The target is a DUF5675 domain-containing protein from Bacteroidales.

Target sequence: MQITINRIAKKATYTIGRLLIDGKYFCDTLEPADHGLKKRMSLVKIKKIKHDRGRSAIPTGTYRVLITKSPKFKAWLPLIFGVPGFEGIRIHAGNKPVNTRGCILVGRNRIKGHLVTSRAVLLSLIRVMTEALDREEIIMLNIQ

Starting binder sequence: MTLDELYQAMNAQPKQMNLLLLAKFKNAEEIGDKKLDRKIERKLERVNAKVEVTMAAIWKALQ

A model of the two together, with the target as the first chain:
Amino acid sequence: MQITINRIAKKATYTIGRLLIDGKYFCDTLEPADHGLKKRMSLVKIKKIKHDRGRSAIPTGTYRVLITKSPKFKAWLPLIFGVPGFEGIRIHAGNKPVNTRGCILVGRNRIKGHLVTSRAVLLSLIRVMTEALDREEIIMLNIQ
Amino acid sequence: MTLDELYQAMNAQPKQMNLLLLAKFKNAEEIGDKKLDRKIERKLERVNAKVEVTMAAIWKALQ
């Protein structure tokens, strides 16, 4: 299963994206501001940019996705594994830019800088992911 | 271990965990049986603990 997030609107305090599953549009995303981080950057460079520019969307690149229990949210959520310079990056519900450490919110972007129907979209996404995992498929996320 | 070998280890997510996750979300969406939810959750937490140890070991190796 291939998830792609296309970052289509990069604003001073937030980033709007489109999430595709196997090339087909599924939902919208909301992230912190995109400061141009790339997975191939050194950890030192990533940390410097975060220090100079503030909180950031996670680096562009390809990541493995797992569903694990979040101790923070006490819920089973998608985890984006191996994000350099970040810890505990998850896909979860929310409707406005949050001052988080780079988590990705899902929903429908019908209001500038906001998502609606975020919880329903998340549950639908998790179901599609668990069905793929039950078929023994690997879930990969490409952020571009 | 190589980076490729570490990612291959991550591909071995236990089949039991996948089945339990599917059952949990299907119960929440379609059934709403709280007793069944608690039973599934306990089993999931035991398997998740093993997965968390594996992930921590891989992440430490990548540092």

All structures and binding effects described here are computed predictions that await experimental testing.

## Trial 1: Leu22 and Phe25

Here glutamine in place of both Leu22 and Phe25, on the binder's first helix, is examined. Predicted binding is diminished, and the starting design remains the baseline. Leu22 rests against target Thr130, Glu131 and Asp134, and Phe25 against target Trp76, Ile126 and Thr130. The variant cannot be placed reliably, but polar amides may cover this surface less well than hydrophobic side chains.

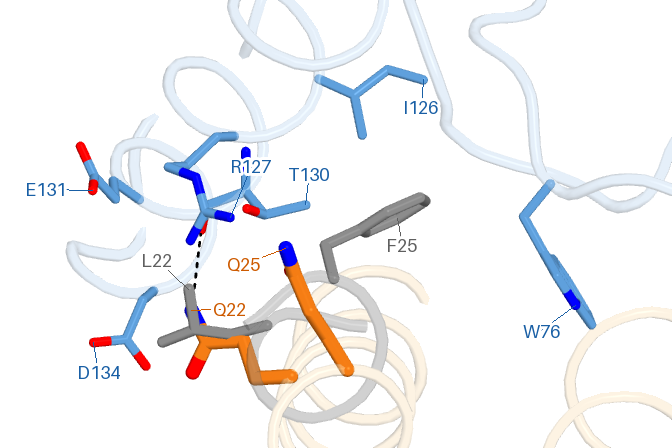
Glutamine (orange) in place of binder Leu22 and Phe25 (gray), with target residues including Trp76, Thr130 and Asp134 in blue. Here and below, any dashes link polar atoms that lie close in one sampled model; the discussion ignores those that don't recur across predictions.

## Trial 2: Asn11

Serine in place of Asn11, on the binder's first helix, is predicted to be an improvement and is carried forward. Asparagine hydrogen-bonds to target Arg64, whereas serine makes the bond through its backbone. The smaller side chain may let the arginine approach the helix more comfortably.

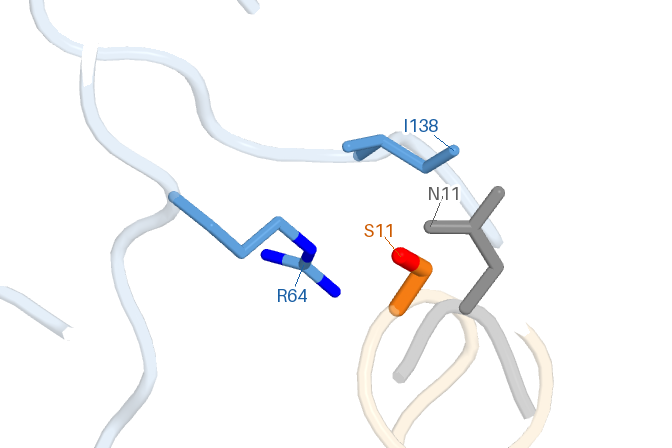
Serine in place of binder Asn11, with target Arg64 and Ile138.

## Trial 3: Gln13 and Leu22

If the binder's first helix carries isoleucine in place of Gln13 and threonine in place of Leu22, the target is expected to find it a looser partner. The baseline stands. Binder Gln13 hydrogen-bonds to the backbone of target Ile67, which an isoleucine side chain cannot do, and threonine offers target Thr130, Glu131 and Asp134 less nonpolar surface than leucine. Either could matter, and the new contacts are uncertain.

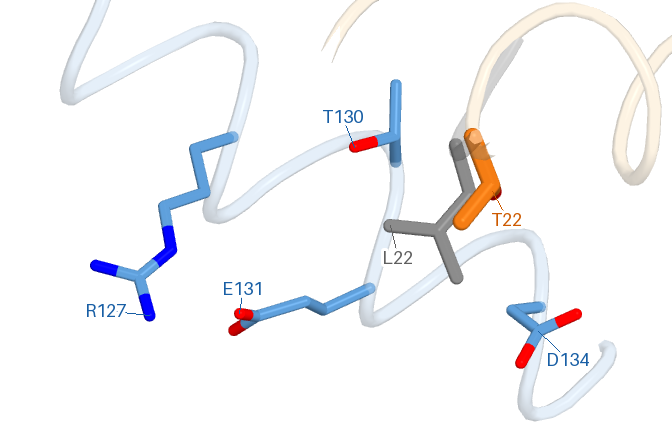
Threonine in place of binder Leu22, with target Thr130, Glu131 and Asp134.

## Trial 4: Met17

With isoleucine in place of Met17 in the binder's first helix, predicted affinity falls, so methionine stays. Its flexible chain lies against target Trp76. No dependable complex emerges for the variant, though the shorter, branched isoleucine may conform less well to the indole ring.

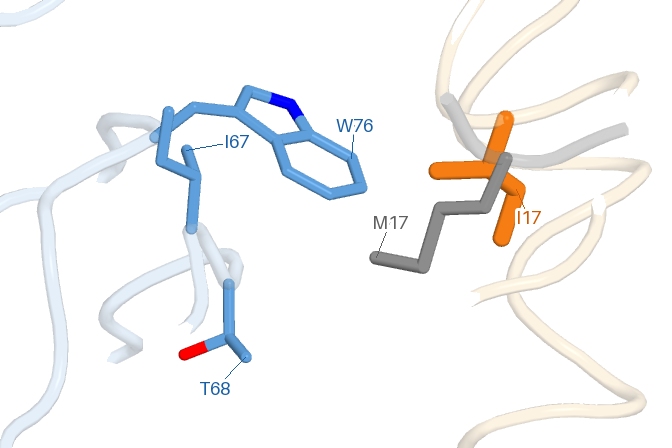
Isoleucine in place of binder Met17, with target Ile67, Thr68 and Trp76.

## Trial 5: Phe25 and Glu52

Here valine in place of binder Phe25 and aspartate in place of second-helix Glu52 are examined. Modelled binding is diminished, and neither is kept. Phe25 covers target Trp76, Ile126 and Thr130, while Glu52 only grazes target Lys69. Valine's short reach is a plausible cause, but the mutations are not separated and the variant's position is unresolved.

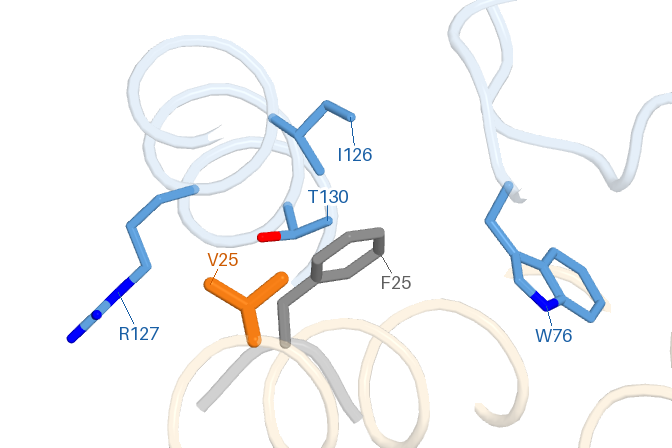
Valine in place of binder Phe25, with target Trp76, Ile126 and Thr130.

## Trial 6: Leu19 and Trp59

Valine in place of binder Leu19, with methionine in place of Trp59, is a predicted improvement, and both enter the baseline. Position 19 only brushes target Asp134 with either residue. On the binder's second helix, Trp59 has no persistent contact in the preceding baseline, whereas methionine settles against target Phe81. This hydrophobic contact may contribute, although neither mutation is tested alone.

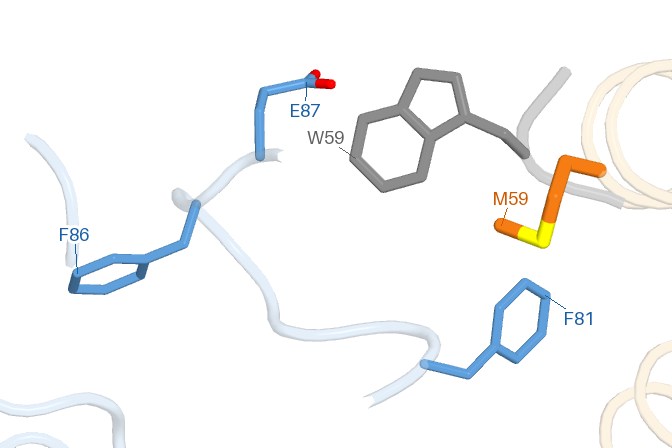
Methionine in place of binder Trp59, with target Phe81, Phe86 and Glu87.

## Trial 7: Asn18 and Leu44

If the binder receives tyrosine in place of Asn18 and tryptophan in place of Leu44, it is expected to be a much looser partner. Both are dropped. First-helix Asn18 touches target Leu133 and hydrogen-bonds to its backbone, while second-helix Leu44 meets target Trp76. Large rings could crowd either site, though the variant yields no trustworthy structure to show this.

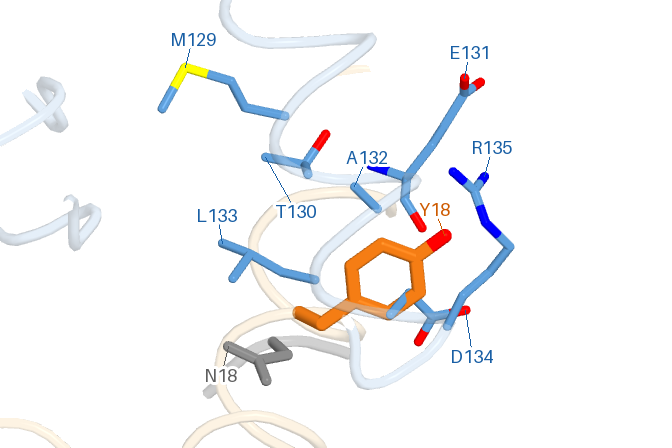
Tyrosine in place of binder Asn18, overlaid on the earlier design's pose, with target Thr130, Leu133 and Asp134.

## Trial 8: Lys26

With glutamate in place of Lys26 in the binder's first helix, computed affinity falls sharply, and lysine is retained. Lysine lies against target Arg127 despite their like charges, and glutamate keeps that contact while adding a salt bridge. The exchange looks favorable, so the contacts do not explain the result.

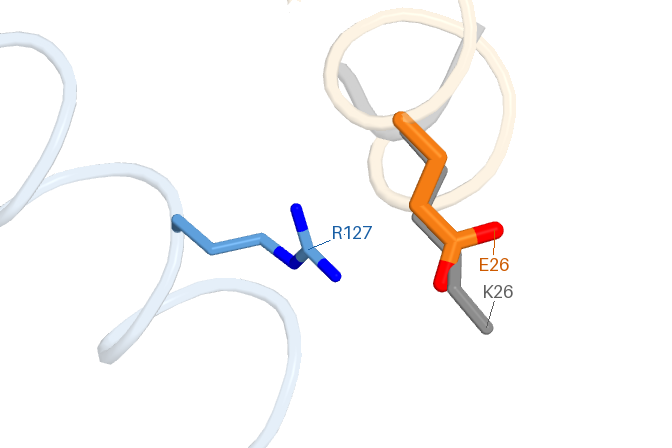
Glutamate in place of binder Lys26, with target Arg127.

## Trial 9: Leu44

Here phenylalanine in place of binder Leu44 is examined. Predicted binding is greatly diminished, leaving the baseline unchanged. Leucine sits against target Trp76, while the variant finds no convincing bound arrangement. Aromatic rings often pair well, but this site appears to depend on leucine's particular shape.

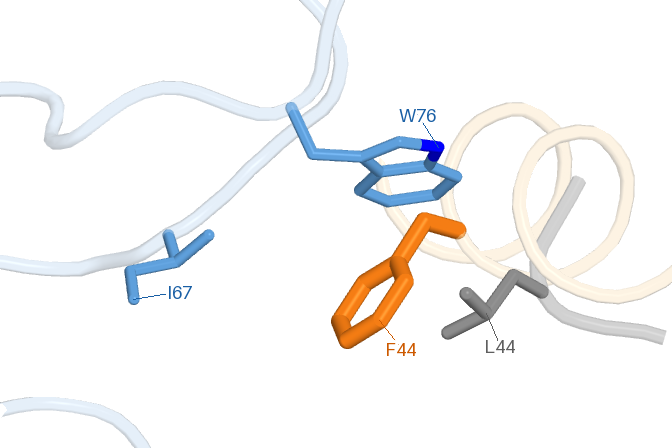
Phenylalanine in place of binder Leu44, overlaid on the earlier design's pose, with target Ile67 and Trp76.

## Trial 10: Met10

Leucine in place of Met10, on the binder's first helix, is expected to be an improvement and joins the baseline. Methionine touches target Leu66 and Phe81, but leucine keeps only Leu66, and binder Gln13 loses its hydrogen bond to the backbone of target Ile67. These losses leave the gain unexplained.

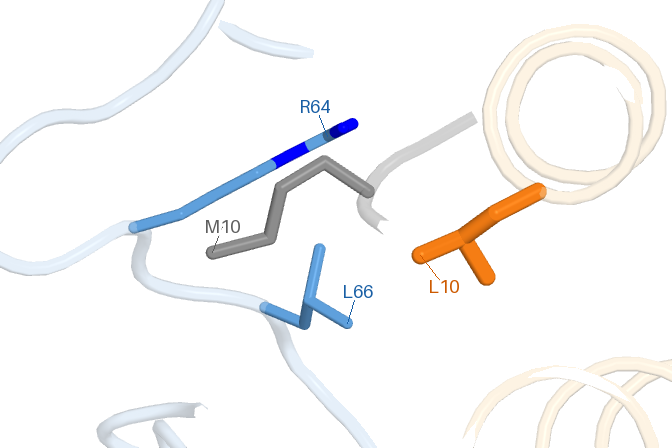
Leucine in place of binder Met10, with the old binder overlaid on the new pose beside target Arg64 and Leu66.

## Trial 11: Leu21 and Leu44

If tyrosine in place of Leu21 and valine in place of Leu44 are built into the binder, the target is predicted to find it a far looser partner. Both leucines stay. They meet target Trp76 from separate helices, and Leu21 also reaches target Ile67. Enlarging one and shortening the other may spoil this shared fit, although the resulting geometry is uncertain.

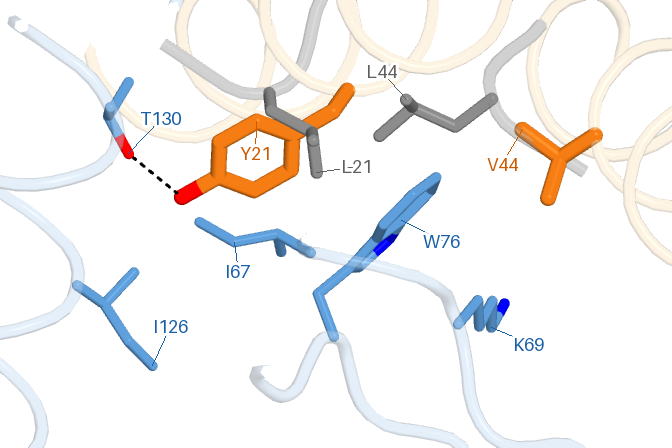
Tyrosine in place of binder Leu21 and valine in place of Leu44, with target Ile67, Lys69 and Trp76.

## Trial 12: Leu21 and Leu22

With methionine in place of binder Leu21 and tyrosine in place of Leu22, modelled affinity falls steeply, and neither is adopted. Both positions keep their partners, and methionine adds target Thr130. Binder Pro14 and Met17 gain contact with target Leu66 and Thr68, respectively, and the like-charge pairing of binder Lys26 with target Arg127 disappears. However, binder Asn18 loses its hydrogen bond to target Leu133, and binder Phe25 leaves target Trp76. The first helix may be reseated, but these mixed changes do not clearly account for the drop.

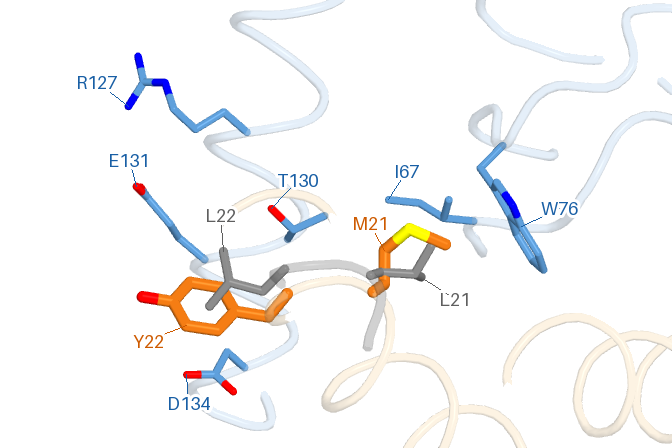
Methionine in place of binder Leu21 and tyrosine in place of Leu22, with target Ile67, Trp76, Thr130 and Asp134.

## Trial 13: Leu21

Here phenylalanine in place of binder Leu21 is examined. Computed binding is severely diminished, so the baseline holds. Leucine fits against target Ile67 and Trp76, whereas phenylalanine's contacts cannot be assigned with confidence. Together with the paired tyrosine and methionine mutations, this suggests that leucine's size and branching matter beyond hydrophobicity alone.

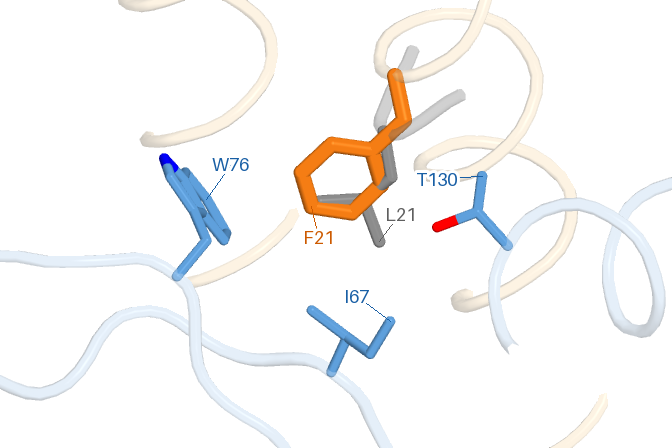
Phenylalanine in place of binder Leu21, with target Ile67, Trp76 and Thr130.

## Trial 14: Glu30

Lysine in place of Glu30, on the binder's first helix, is a predicted setback and is not kept. Glutamate forms a salt bridge with target Arg127, while lysine makes no lasting contact. Losing that attraction is the probable cause.

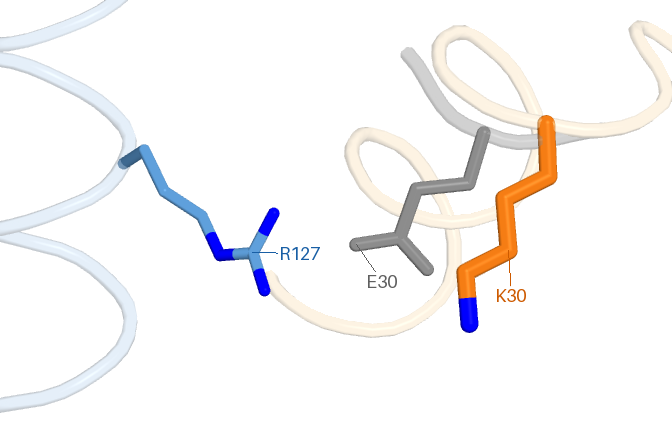
Lysine in place of binder Glu30, with target Arg127.

## Trial 15: Pro14 and Asn18

If the binder's first helix takes glutamine in place of Pro14 and alanine in place of Asn18, the target is expected to find it a much tighter partner. Both are carried forward. Proline merely skims target Arg64, whereas glutamine lies against target Leu66 and hydrogen-bonds to the backbone of Ile67. Alanine gives up asparagine's hydrogen bond but nestles among target Thr130, Leu133 and Asp134.

Nearby, binder Lys15 now rests on target Asp134, forming a salt bridge and a hydrogen bond to its backbone. Binder Leu22 loses target Glu131, and binder Lys24 and Phe25 lose target Trp76. Removing a helix-straining proline and shrinking position 18 may together seat the helix better, but their contributions cannot be separated.

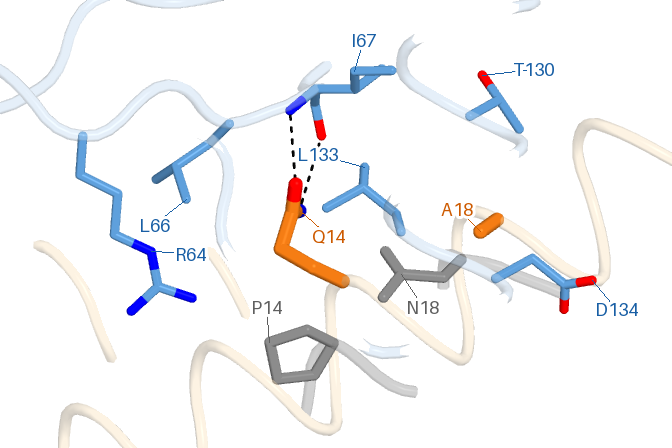
Glutamine in place of binder Pro14 and alanine in place of Asn18, with target Leu66, Ile67, Leu133 and Asp134.

## Trial 16: Phe25

With methionine in place of binder Phe25, predicted affinity holds about steady, and the baseline keeps phenylalanine. The ring contacts target Arg127 and Thr130, while methionine touches only Arg127. A long nonpolar side chain therefore seems sufficient in this background.

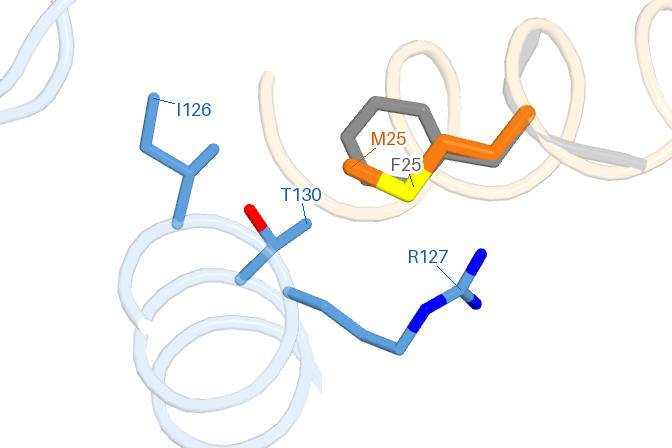
Methionine in place of binder Phe25, with target Ile126, Arg127 and Thr130.

## The resulting design

The best design overall carries Leu10, Ser11, Gln14, Ala18, Val19 and Met59, and is predicted to bind far better than the starting binder.

Final binder sequence: MTLDELYQALSAQQKQMAVLLLAKFKNAEEIGDKKLDRKIERKLERVNAKVEVTMAAIMKALQ

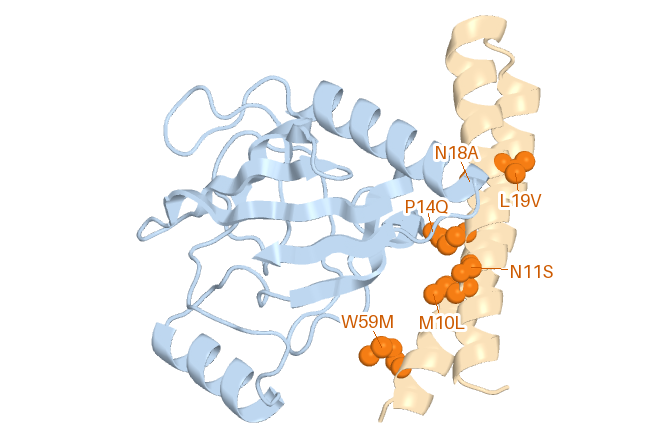
The final complex, with the target in pale blue, the binder in pale orange and side chains that differ from the start as orange spheres.

## What the target wants from a binder

The predictions favor closely fitted, nonaromatic hydrophobic side chains around target Trp76, supplied by binder Met17, Leu21 and Leu44. Binder Leu10, Met55, Ile58 and Met59 cover a second nonpolar patch formed by target Leu66, Leu79 and Phe81. Against the target helix spanning Arg127 to Asp134, the favored binder presents a small Ala18, a nonpolar Leu22 and either phenylalanine or methionine at position 25.

Polar contacts complete the modelled interface. Binder Ser11 hydrogen-bonds to target Arg64, and binder Gln14 and Asn48 to the target backbone at Ile67 and Lys69. Salt bridges join binder Glu41 and Glu45 to target Lys69, binder Glu29 to target Arg127, and binder Lys15 to target Asp134.

On the binder, the predictions disfavor aromatic rings at positions 21 and 44, isoleucine at 17, and charge reversal at 26 or 30, even where it creates a salt bridge. Replacing Leu22, or placing a short or polar residue at 25, also appears unfavorable, though that evidence comes only from paired mutations.